The surface this antibody Fv covered on rubredoxin, a bacterial iron-binding protein, consisted mostly of loops, several bearing cysteines, with a little strand and helix.

Target sequence: MASPEEMYQCQTVNCGYSYDPDRGDRKGKIKKGVKFKDLPEDWRCPVCGATVKSFRPLAGPGSVHAENTATSSSAKTETKGTENGMKKYICDICGYVYDPEVGDDAAGIAAGTSFDDLPEDWECPVCGAGKDDFSEV

Starting Fv: VH: EVQLVQSGAEVKKPGSSVKVSCKASGYTSTFYGASWVRQAPGQGLEWMGEINRYIGKTYYAQKFQGRVTITADESTSTAYMELSSLRSEDTAVYYCARSKYTSPIFDYWGQGTLVTVSS VL: NFMLTQPHSVSESPGKTVTISCTRSSGSISDGFLQWYQQRPGSAPTTVIYRYSKRPSGVPDRFSGSIDSSSNSASLTISGLKTEDEADYYCQSTDIILNTLVFGGGTKLTVL

Folding the sequences together gives this model.
């Protein structure tokens, strides 16, 4: 995962996708290693379709985290998960929650599939993050 | 499965305020918020605003800026929309809506709350 | 700040094909993605198309979506019309400059 200064979050309403140069954007055909400033002019946020102008860096001047750290912490504060059910997992990048009781229809993942049983190449349906970027709730 | 359950219908006088609640059930992890959409009788859908706690921002349609306040309580998984200085043209069904993901797609809608503004 | 313009109503016979247009007044139809919702009387809307052309699970493949950059518009096409398709249809997009969601005015589809 790239440093926060090189990661950019979409500020568009009902979004929050984070671009990570170390991951690129598989759906937008952006290879790993492409810095945000080097993205093609016609690149669009894979979640909401916004242009690069909607993005702010996660750290440094003009960043989201300088003013929103408490809110981001609150957004990551979870109620307790169930002790006896399959665990939910949250994407550390975009906040998508994989819920085993729901599955992931677009990827052909049936309801009742635990996170551990997801294919190793399964990716967040919102941002494309791999399973390593998910945390147990 | 996620369900959005809204508070009941209200009758209000002009100049007053209304606060509609939207409780999510079946989704016990992080509640990032909801959008609010209204529909006056016989009219189309009109987006009012959204709270997005993942970004840490609340967004309002320009038409409602200054009259609408949208909040959320994570501990109860409940979003709220408060509309002040009510007029007769604010009579509408008010919906809360949310996507499965942080995305502009509304997969879950509340049942709607009728707010009637009359003298 | 843009508007999405739809015809007020359209009608067509069962088994035929109808196309509902959604024209964006300023800026590009390619910005902010575009969804289509179906609303029956007394019910909340449901999604029939998202991201211009994708169908949610459970939506029949006779529903399709497209865009045309030259006319700055999107279209919802319903083939093999059934009487159950009679509903109001709304397009919806995002104003990425103002950070607002925008709905079209809606189209009443009558199946006769």
């Amino acid at each position: 995962m790239a440093s926060p200064e090189e990661m950019y979050q979409c500020q568009t309403v009902n979004c929050g996708y984070s671009y990570d140069p170390d991951r690129g954007d598989r759906k937008g055909k952006i290879k790993k290693g492409v810095k945000f400033k080097d993205l093609p002019e016609d690149w669009r946020c894979p979640v909401c379709g916004a242009t690069v102008k909607s993005f702010r860096p996660l750290a440094g001047p003009g960043s989201v985290h300088a003013e929103n750290t408490a809110t981001s912490s609150s957004a990551k504060t979870e109620t307790k998960g169930t002790e006896n059910g399959m665990k939910k997992y949250i994407c550390d990048i975009c906040g998508y929650v994989y819920d085993p009781e729901v599955g992931d229809d677009a990827a052909g993942i049936a309801a009742g599939t635990s996170f551990d049983d997801l294919p190793e190449d399964w990716e967040c349906p919102v941002c494309g993050a791999g399973k390593d970027d998910f945390s147990e709730v | 499965e996620v369900q959005l359950v809204q508070s009941g219908a209200e009758v209000k006088k002009p100049g007053s305020s209304v606060k509609v609640s939207c409780k999510a059930s079946g989704y016990t992890s992080t509640f990032y918020g909801a959008s609010w959409v209204r529909q006056a009788p016989g009219q189309g859908l009109e987006w009012m605003g959204e709270i997005n706690r993942y970004i840490g921002k609340t967004y309002y349609a320009q038409k409602f800026q200054g009259r609408v306040t949208i909040t959320a309580d994570e501990s109860t998984s409940t979003a709220y929309m408060e509309l002040s200085s009510l007029r007769s043209e604010d009579t509408a069904v008010y919906y809360c809506a949310r996507s499965k993901y942080t995305s502009p797609i509304f997969d879950y809608w509340g049942q709607g709350t009728l707010v009637t503004v009359s003298s | 700040n843009f508007m999405l313009t739809q015809p007020h109503s359209v009608s067509e016979s069962p088994g035929k094909t109808v196309t509902i247009s959604c024209t964006r007044s300023s800026g590009s139809i390619s910005d902010g993605f575009l969804q289509w919702y179906q609303q029956r009387p007394g019910s909340a809307p449901t999604t029939v198309i998202y991201r211009y052309s994708k169908r949610p699970s459970g939506v029949p493949d006779r529903f399709s979506g497209s865009i045309d950059s030259s006319s700055n518009s999107a279209s919802l096409t319903i083939s093999g019309l059934k009487t159950e398709d009679e509903a109001d249809y709304y397009c919806q997009s995002t104003d990425i400059i103002l950070n607002t969601l925008v709905f079209g005015g809606g189209t009443k589809l009558t199946v006769l």

All structures and binding outcomes here were computed, and none was measured. Residues are numbered sequentially along each chain. Each mutant was made from, and compared with, the best design so far, called the parent.

## Mutant 1: CDR-H2 and CDR-H3

With heavy-chain isoleucine 55 changed to tyrosine and proline 104 to serine, the Fv was predicted to bind less readily. Neither design could be placed reliably on the target, so contacts offered no explanation. Both edits were dropped.

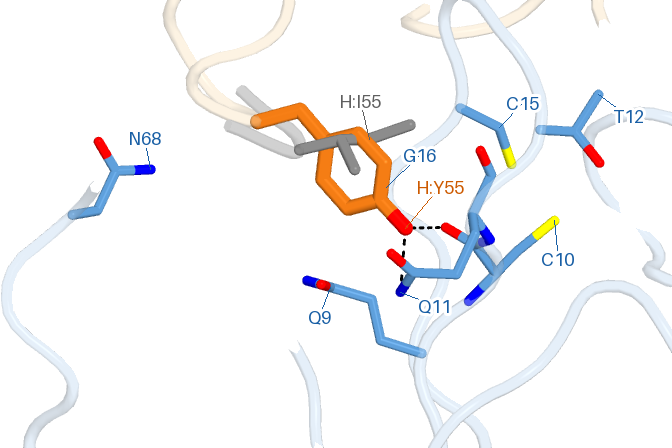
Heavy-chain isoleucine 55 to tyrosine near target Gln11 and Cys15, with the old side chain gray, the new orange and the target blue. Here and below, any dashes link polar atoms that lie close in one sampled model; only those that persist from model to model count as bonds in the text.

## Mutant 2: CDR-L1

Our model suggested that light-chain phenylalanine 33 to tyrosine enhanced recognition. A credible pose emerged, with Tyr33 lying against target Val47, Cys48 and Gly49 and forming a backbone-to-backbone hydrogen bond with Cys48. The added hydroxyl had no identified partner, though it may have suited a partly exposed ring. This mutant became the parent.

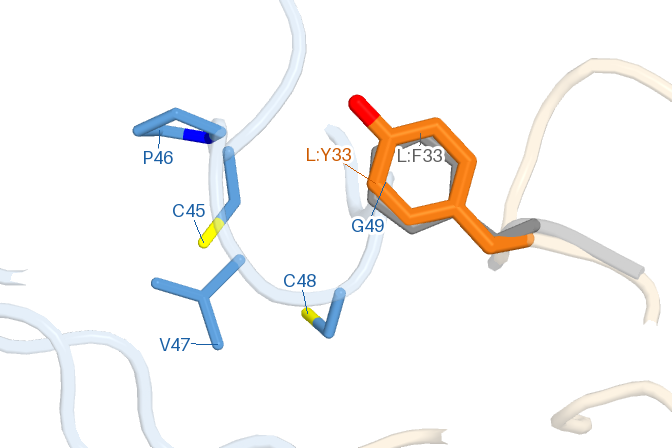
Light-chain phenylalanine 33 to tyrosine beside target Val47 to Gly49, with the old binder overlaid on the new pose.

## Mutant 3: CDR-H2 and CDR-H3

The mutant combining heavy-chain isoleucine 55 to leucine and isoleucine 105 to alanine was computed to bind more strongly than the parent. Leu55 kept the contacts with target Gln11, Cys15 and Gly16 and added Gln9, perhaps because leucine branches farther from the backbone. Position 105 had no lasting target contact in either form. Both edits were kept, their contributions unresolved.

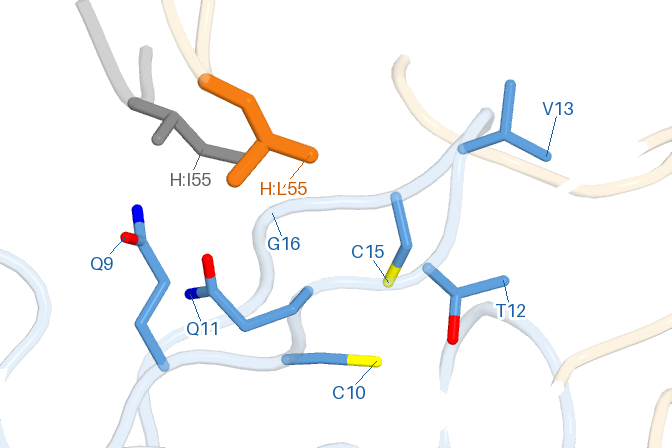
Heavy-chain isoleucine 55 to leucine near target Gln9, Gln11 and Gly16.

## Mutant 4: CDR-H3

After heavy-chain threonine 102 to valine, the Fv was expected to bind about as before. Threonine grazed target Val47 and Cys127; the similarly shaped, nonpolar valine also brushed Ile93, Gly128 and Ala129. These contacts were probably too faint to matter, and the parent stayed.

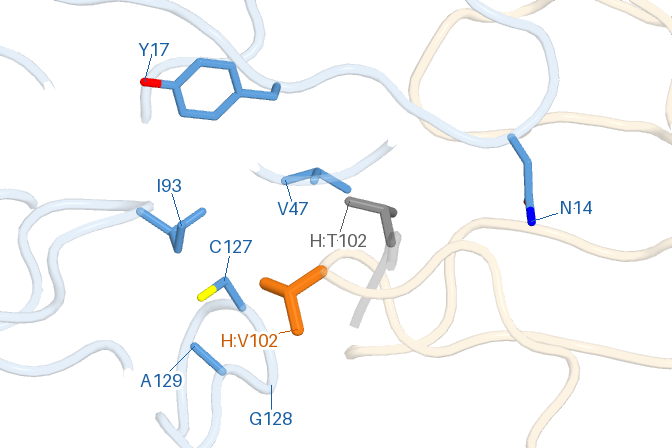
Heavy-chain threonine 102 to valine near target Val47, Ile93 and Cys127.

## Mutant 5: CDR-L1

Modelling suggested that light-chain glycine 32 to aspartate severely hindered recognition. The glycine backbone had hydrogen-bonded to that of target Gly49, whereas the mutant had no dependable placement. So close an approach may leave no room for a charged side chain. Glycine was retained.

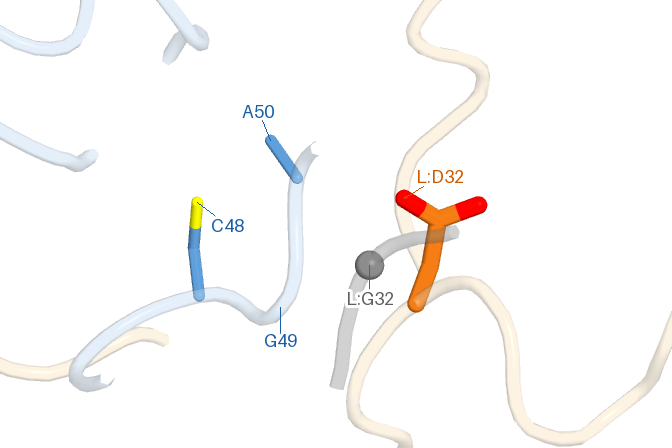
Light-chain glycine 32 to aspartate beside target Cys48, Gly49 and Ala50.

## Mutant 6: CDR-H3

The heavy-chain serine 103 to asparagine mutant was predicted to bind about as strongly as the parent. Serine skimmed target Asn14 and Val47, asparagine only Val47. Light-chain Arg51 gained a hydrogen bond to the target Pro46 backbone while heavy-chain Tyr27 left target Ala107, possibly an even trade. The edit was not kept.

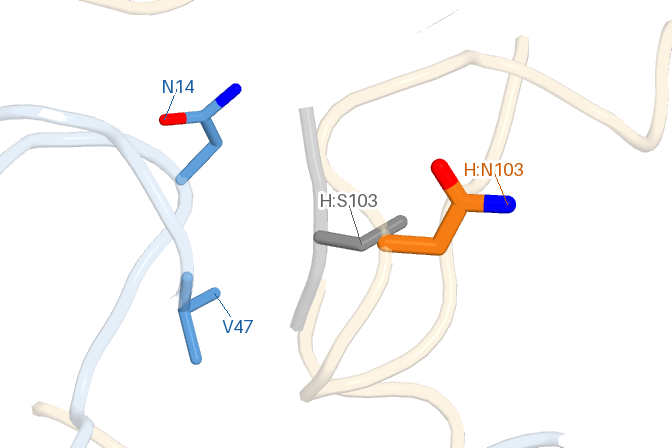
Heavy-chain serine 103 to asparagine near target Asn14 and Val47.

## Mutant 7: CDR-H3 and CDR-L1

Given heavy-chain lysine 100 to aspartate and light-chain aspartate 31 to alanine, the modelled Fv bound less readily. Lys100's contact with target Glu123 disappeared, and Asp31's salt bridge to target Arg44 became a glancing touch. The pose shifted, gaining hydrogen bonds to target Asn14 but losing those of heavy-chain Asn52 and light-chain Gly32. Each edit removed a pairing of opposite charges, so either could have been responsible. Both were discarded.

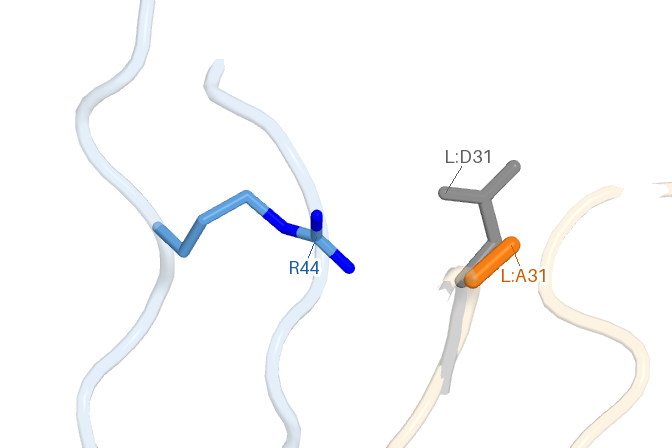
Light-chain aspartate 31 to alanine near target Arg44, with the old binder overlaid on the new pose.

## Mutant 8: CDR-L1

Our model suggested that light-chain serine 30 to methionine hardly affected recognition. Serine lightly touched target Arg44 and Gly49; methionine hydrogen-bonded to Arg44 through its backbone. Such a bond needs no particular side chain, so the extra length apparently added little. Serine stayed.

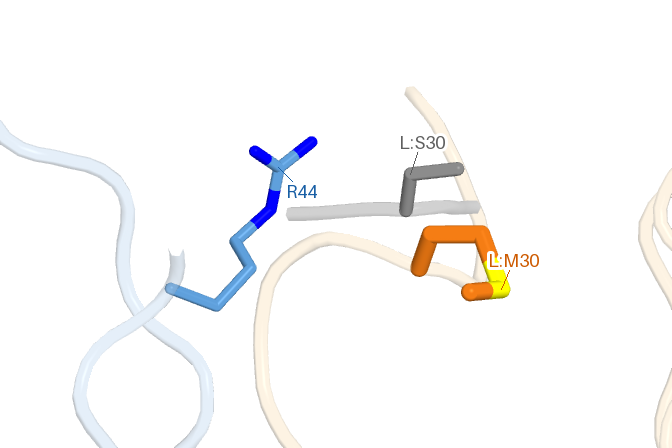
Light-chain serine 30 to methionine near target Arg44.

## Mutant 9: CDR-H1

The heavy-chain tyrosine 32 to arginine mutant was computed to bind more strongly than the parent. Tyrosine had hydrogen-bonded to the backbone of target Val126 and Cys127. Arginine, a long, flexible donor, instead bonded to the Asn14 backbone and rested against Asn14 and Cys15.

Light-chain Thr94 also gained a bond to target Asn14, and heavy-chain Thr30 met target Cys127, although heavy-chain Glu50 lost its Asn14 contact. Better hydrogen bonding around that asparagine plausibly explained the gain. This mutant became the parent.

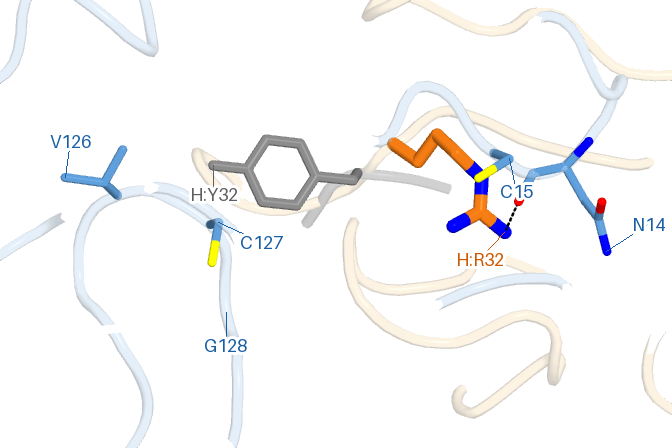
Heavy-chain tyrosine 32 to arginine among target Asn14, Cys15, Val126 and Cys127.

## Mutant 10: CDR-H3

With heavy-chain proline 104 changed to glutamine, the Fv was predicted to bind far less readily. Proline's backbone had hydrogen-bonded to target Asn14. Glutamine also bonded to Asn14 and reached Val47 and Cys48, but heavy-chain Arg32 lost its own Asn14 bond. Proline's ring may have held the loop in a shape worth more than the added contacts. It was retained.

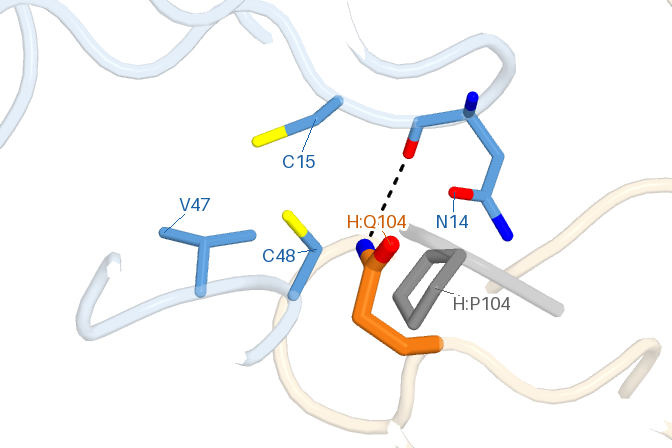
Heavy-chain proline 104 to glutamine near target Asn14, Val47 and Cys48.

## Mutant 11: CDR-L3

Modelling suggested that light-chain asparagine 99 to tyrosine greatly hindered recognition. Asparagine had hydrogen-bonded to the backbone of target Gln11 and Val13 while nestling against Thr12 and Val13. With tyrosine, no trustworthy pose remained. A bulky ring probably could not reproduce the small amide's fit, and the edit was dropped.

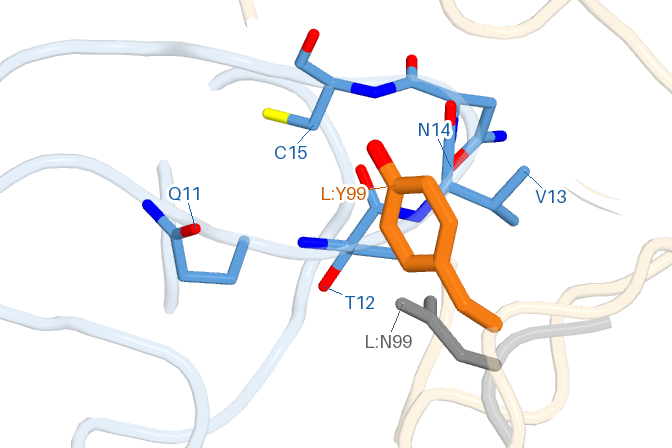
Light-chain asparagine 99 to tyrosine near target Gln11 to Val13, with the mutant overlaid on the parent's pose.

## Mutant 12: CDR-L1 and CDR-L3

The mutant pairing light-chain aspartate 31 to asparagine with threonine 94 to leucine was expected to bind far less strongly, and its placement was uncertain. In the parent, Asp31 formed the salt bridge to target Arg44, while Thr94 touched target Thr12 and hydrogen-bonded to Asn14. Lost charge, added bulk or both could have been the cause. Neither edit was kept.

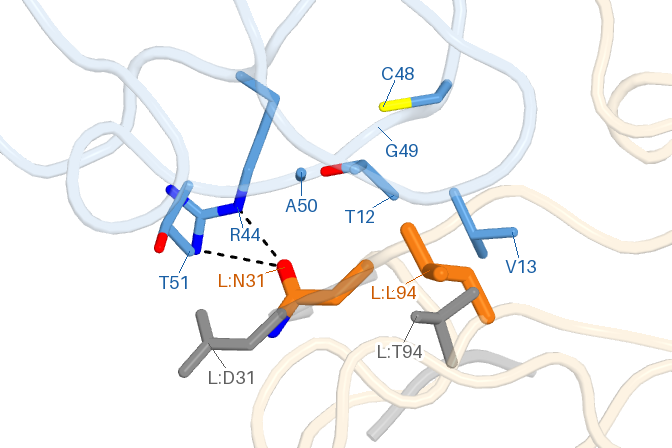
Light-chain threonine 94 to leucine and aspartate 31 to asparagine, with target Thr12 and Arg44.

## Mutant 13: CDR-H3 and CDR-L3

After heavy-chain serine 103 to tyrosine and light-chain asparagine 99 to leucine, the modelled Fv bound far less readily and had no convincing pose. Leucine's side chain could not replace Asn99's hydrogen bonds to the target backbone, but tyrosine might also have crowded target Asn14 and Val47, which serine only grazed. The parent stayed.

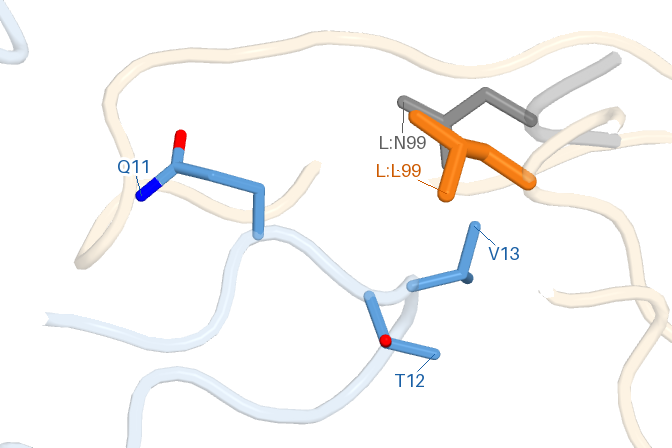
Light-chain asparagine 99 to leucine near target Gln11, Thr12 and Val13.

## Mutant 14: CDR-L2

Our model suggested that light-chain arginine 51 to tyrosine sharply hindered recognition. Arginine had sat near another positive charge, target Lys27; tyrosine touched target Val47 and bonded to the backbone of Pro46 and Val47. This seemingly favorable exchange did not explain the result, though contacts lost by heavy-chain Thr30 and Arg32 may have contributed. Arginine was retained.

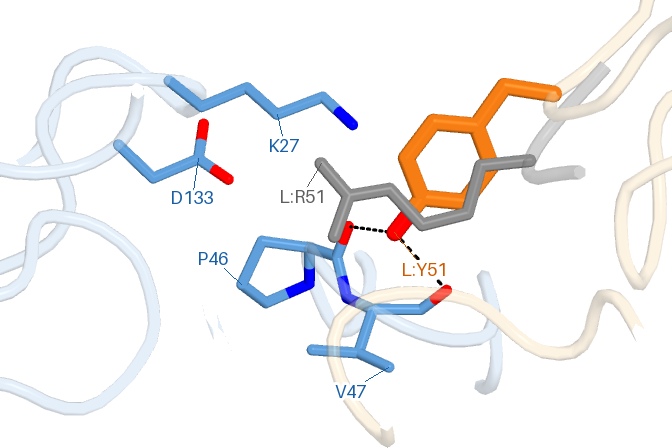
Light-chain arginine 51 to tyrosine near target Lys27, Pro46 and Val47.

## Mutant 15: CDR-H1

The heavy-chain arginine 32 to proline mutant was computed to bind less strongly than the parent. Arginine's hold on target Asn14 and Cys15 gave way to no persistent contact, presumably because proline lacks both reach and a hydrogen-bond donor. The edit was dropped.

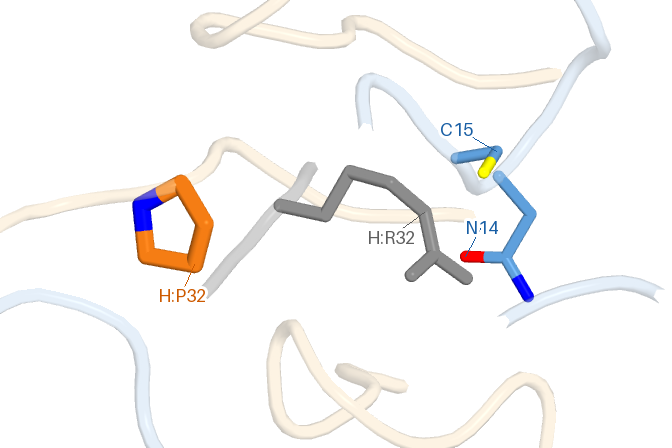
Heavy-chain arginine 32 to proline near target Asn14 and Cys15.

## Mutant 16: CDR-H3 and CDR-L3

Given heavy-chain threonine 102 to glutamate and light-chain threonine 94 to valine, the Fv was predicted to bind more readily. Thr102 had by then settled against target Ile93, Cys127 and Ala129, whereas glutamate merely brushed Val47. Val94, shaped like threonine but lacking its hydroxyl, kept the target Thr12 contact and lost the Asn14 bond.

The benefit may have been indirect: heavy-chain Glu50 gained a bond to the target Asn14 backbone, and heavy-chain Tyr54 met target Val126. Both edits were carried forward, and neither could be credited alone.

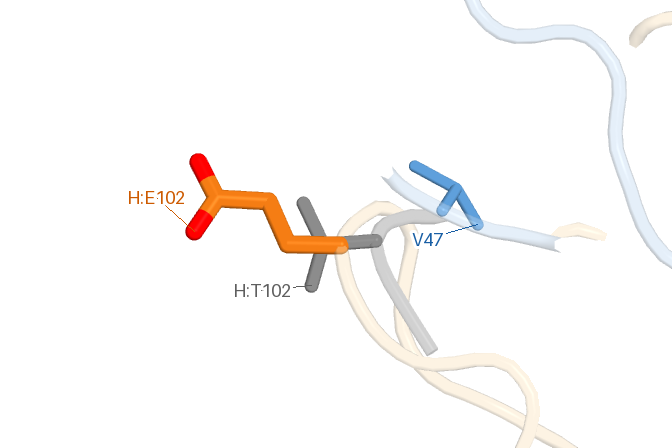
Heavy-chain threonine 102 to glutamate near target Val47, with the old binder overlaid on the new pose.

## Mutant 17: CDR-L1

Modelling suggested that light-chain serine 30 to tryptophan with aspartate 31 to glutamate strongly hindered recognition. Tryptophan preserved the backbone bond to target Arg44 that serine made in this parent. Glutamate lost the Arg44 salt bridge and only skimmed target Gly49, while heavy-chain Pro104 lost its bond to target Asn14. The acid's length may have mattered, as may tryptophan's bulk. Both edits were discarded.

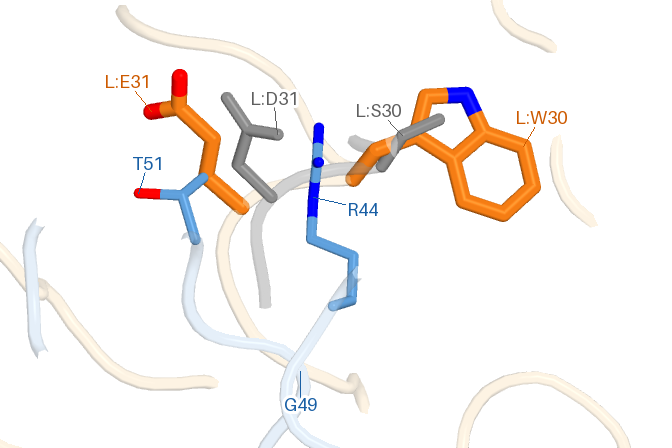
Light-chain serine 30 to tryptophan and aspartate 31 to glutamate near target Arg44, Gly49 and Thr51.

## What the predictions favored

Mutant 16 was the best design, predicted to bind far better than the start, with moderate confidence in its interface. It had acquired heavy-chain Arg32, Leu55, Glu102 and Ala105, and light-chain Tyr33 and Val94.

Final Fv: VH: EVQLVQSGAEVKKPGSSVKVSCKASGYTSTFRGASWVRQAPGQGLEWMGEINRYLGKTYYAQKFQGRVTITADESTSTAYMELSSLRSEDTAVYYCARSKYESPAFDYWGQGTLVTVSS VL: NFMLTQPHSVSESPGKTVTISCTRSSGSISDGYLQWYQQRPGSAPTTVIYRYSKRPSGVPDRFSGSIDSSSNSASLTISGLKTEDEADYYCQSVDIILNTLVFGGGTKLTVL

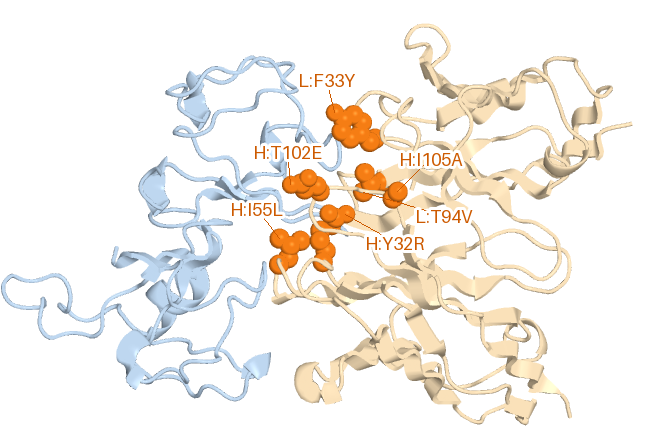
The final complex, with the target pale blue, the binder pale orange and side chains differing from the start as orange spheres.

Along target Gln11 to Gly16, the predictions favored polar side chains that bonded to exposed backbone: a long donor at heavy-chain 32 and a compact amide at light-chain 99, supported by heavy-chain Glu50, Asn52 and Tyr59. Nonpolar contacts came from heavy-chain Trp47 and Leu55 and light-chain Val94 and Leu101, while heavy-chain 104 preferred rigid proline.

Along target Arg44 to Gly49, they favored a short acid at light-chain 31, glycine at 32 and tyrosine at 33. Light-chain Arg51 was also preferred to tyrosine, despite the like charge nearby.

Modest single edits at heavy-chain 102 and 103 or light-chain 30 made little predicted difference. The changes to avoid appeared to be crowding close backbone contacts, breaking the target Arg44 salt bridge, and trading loop rigidity for extra contacts.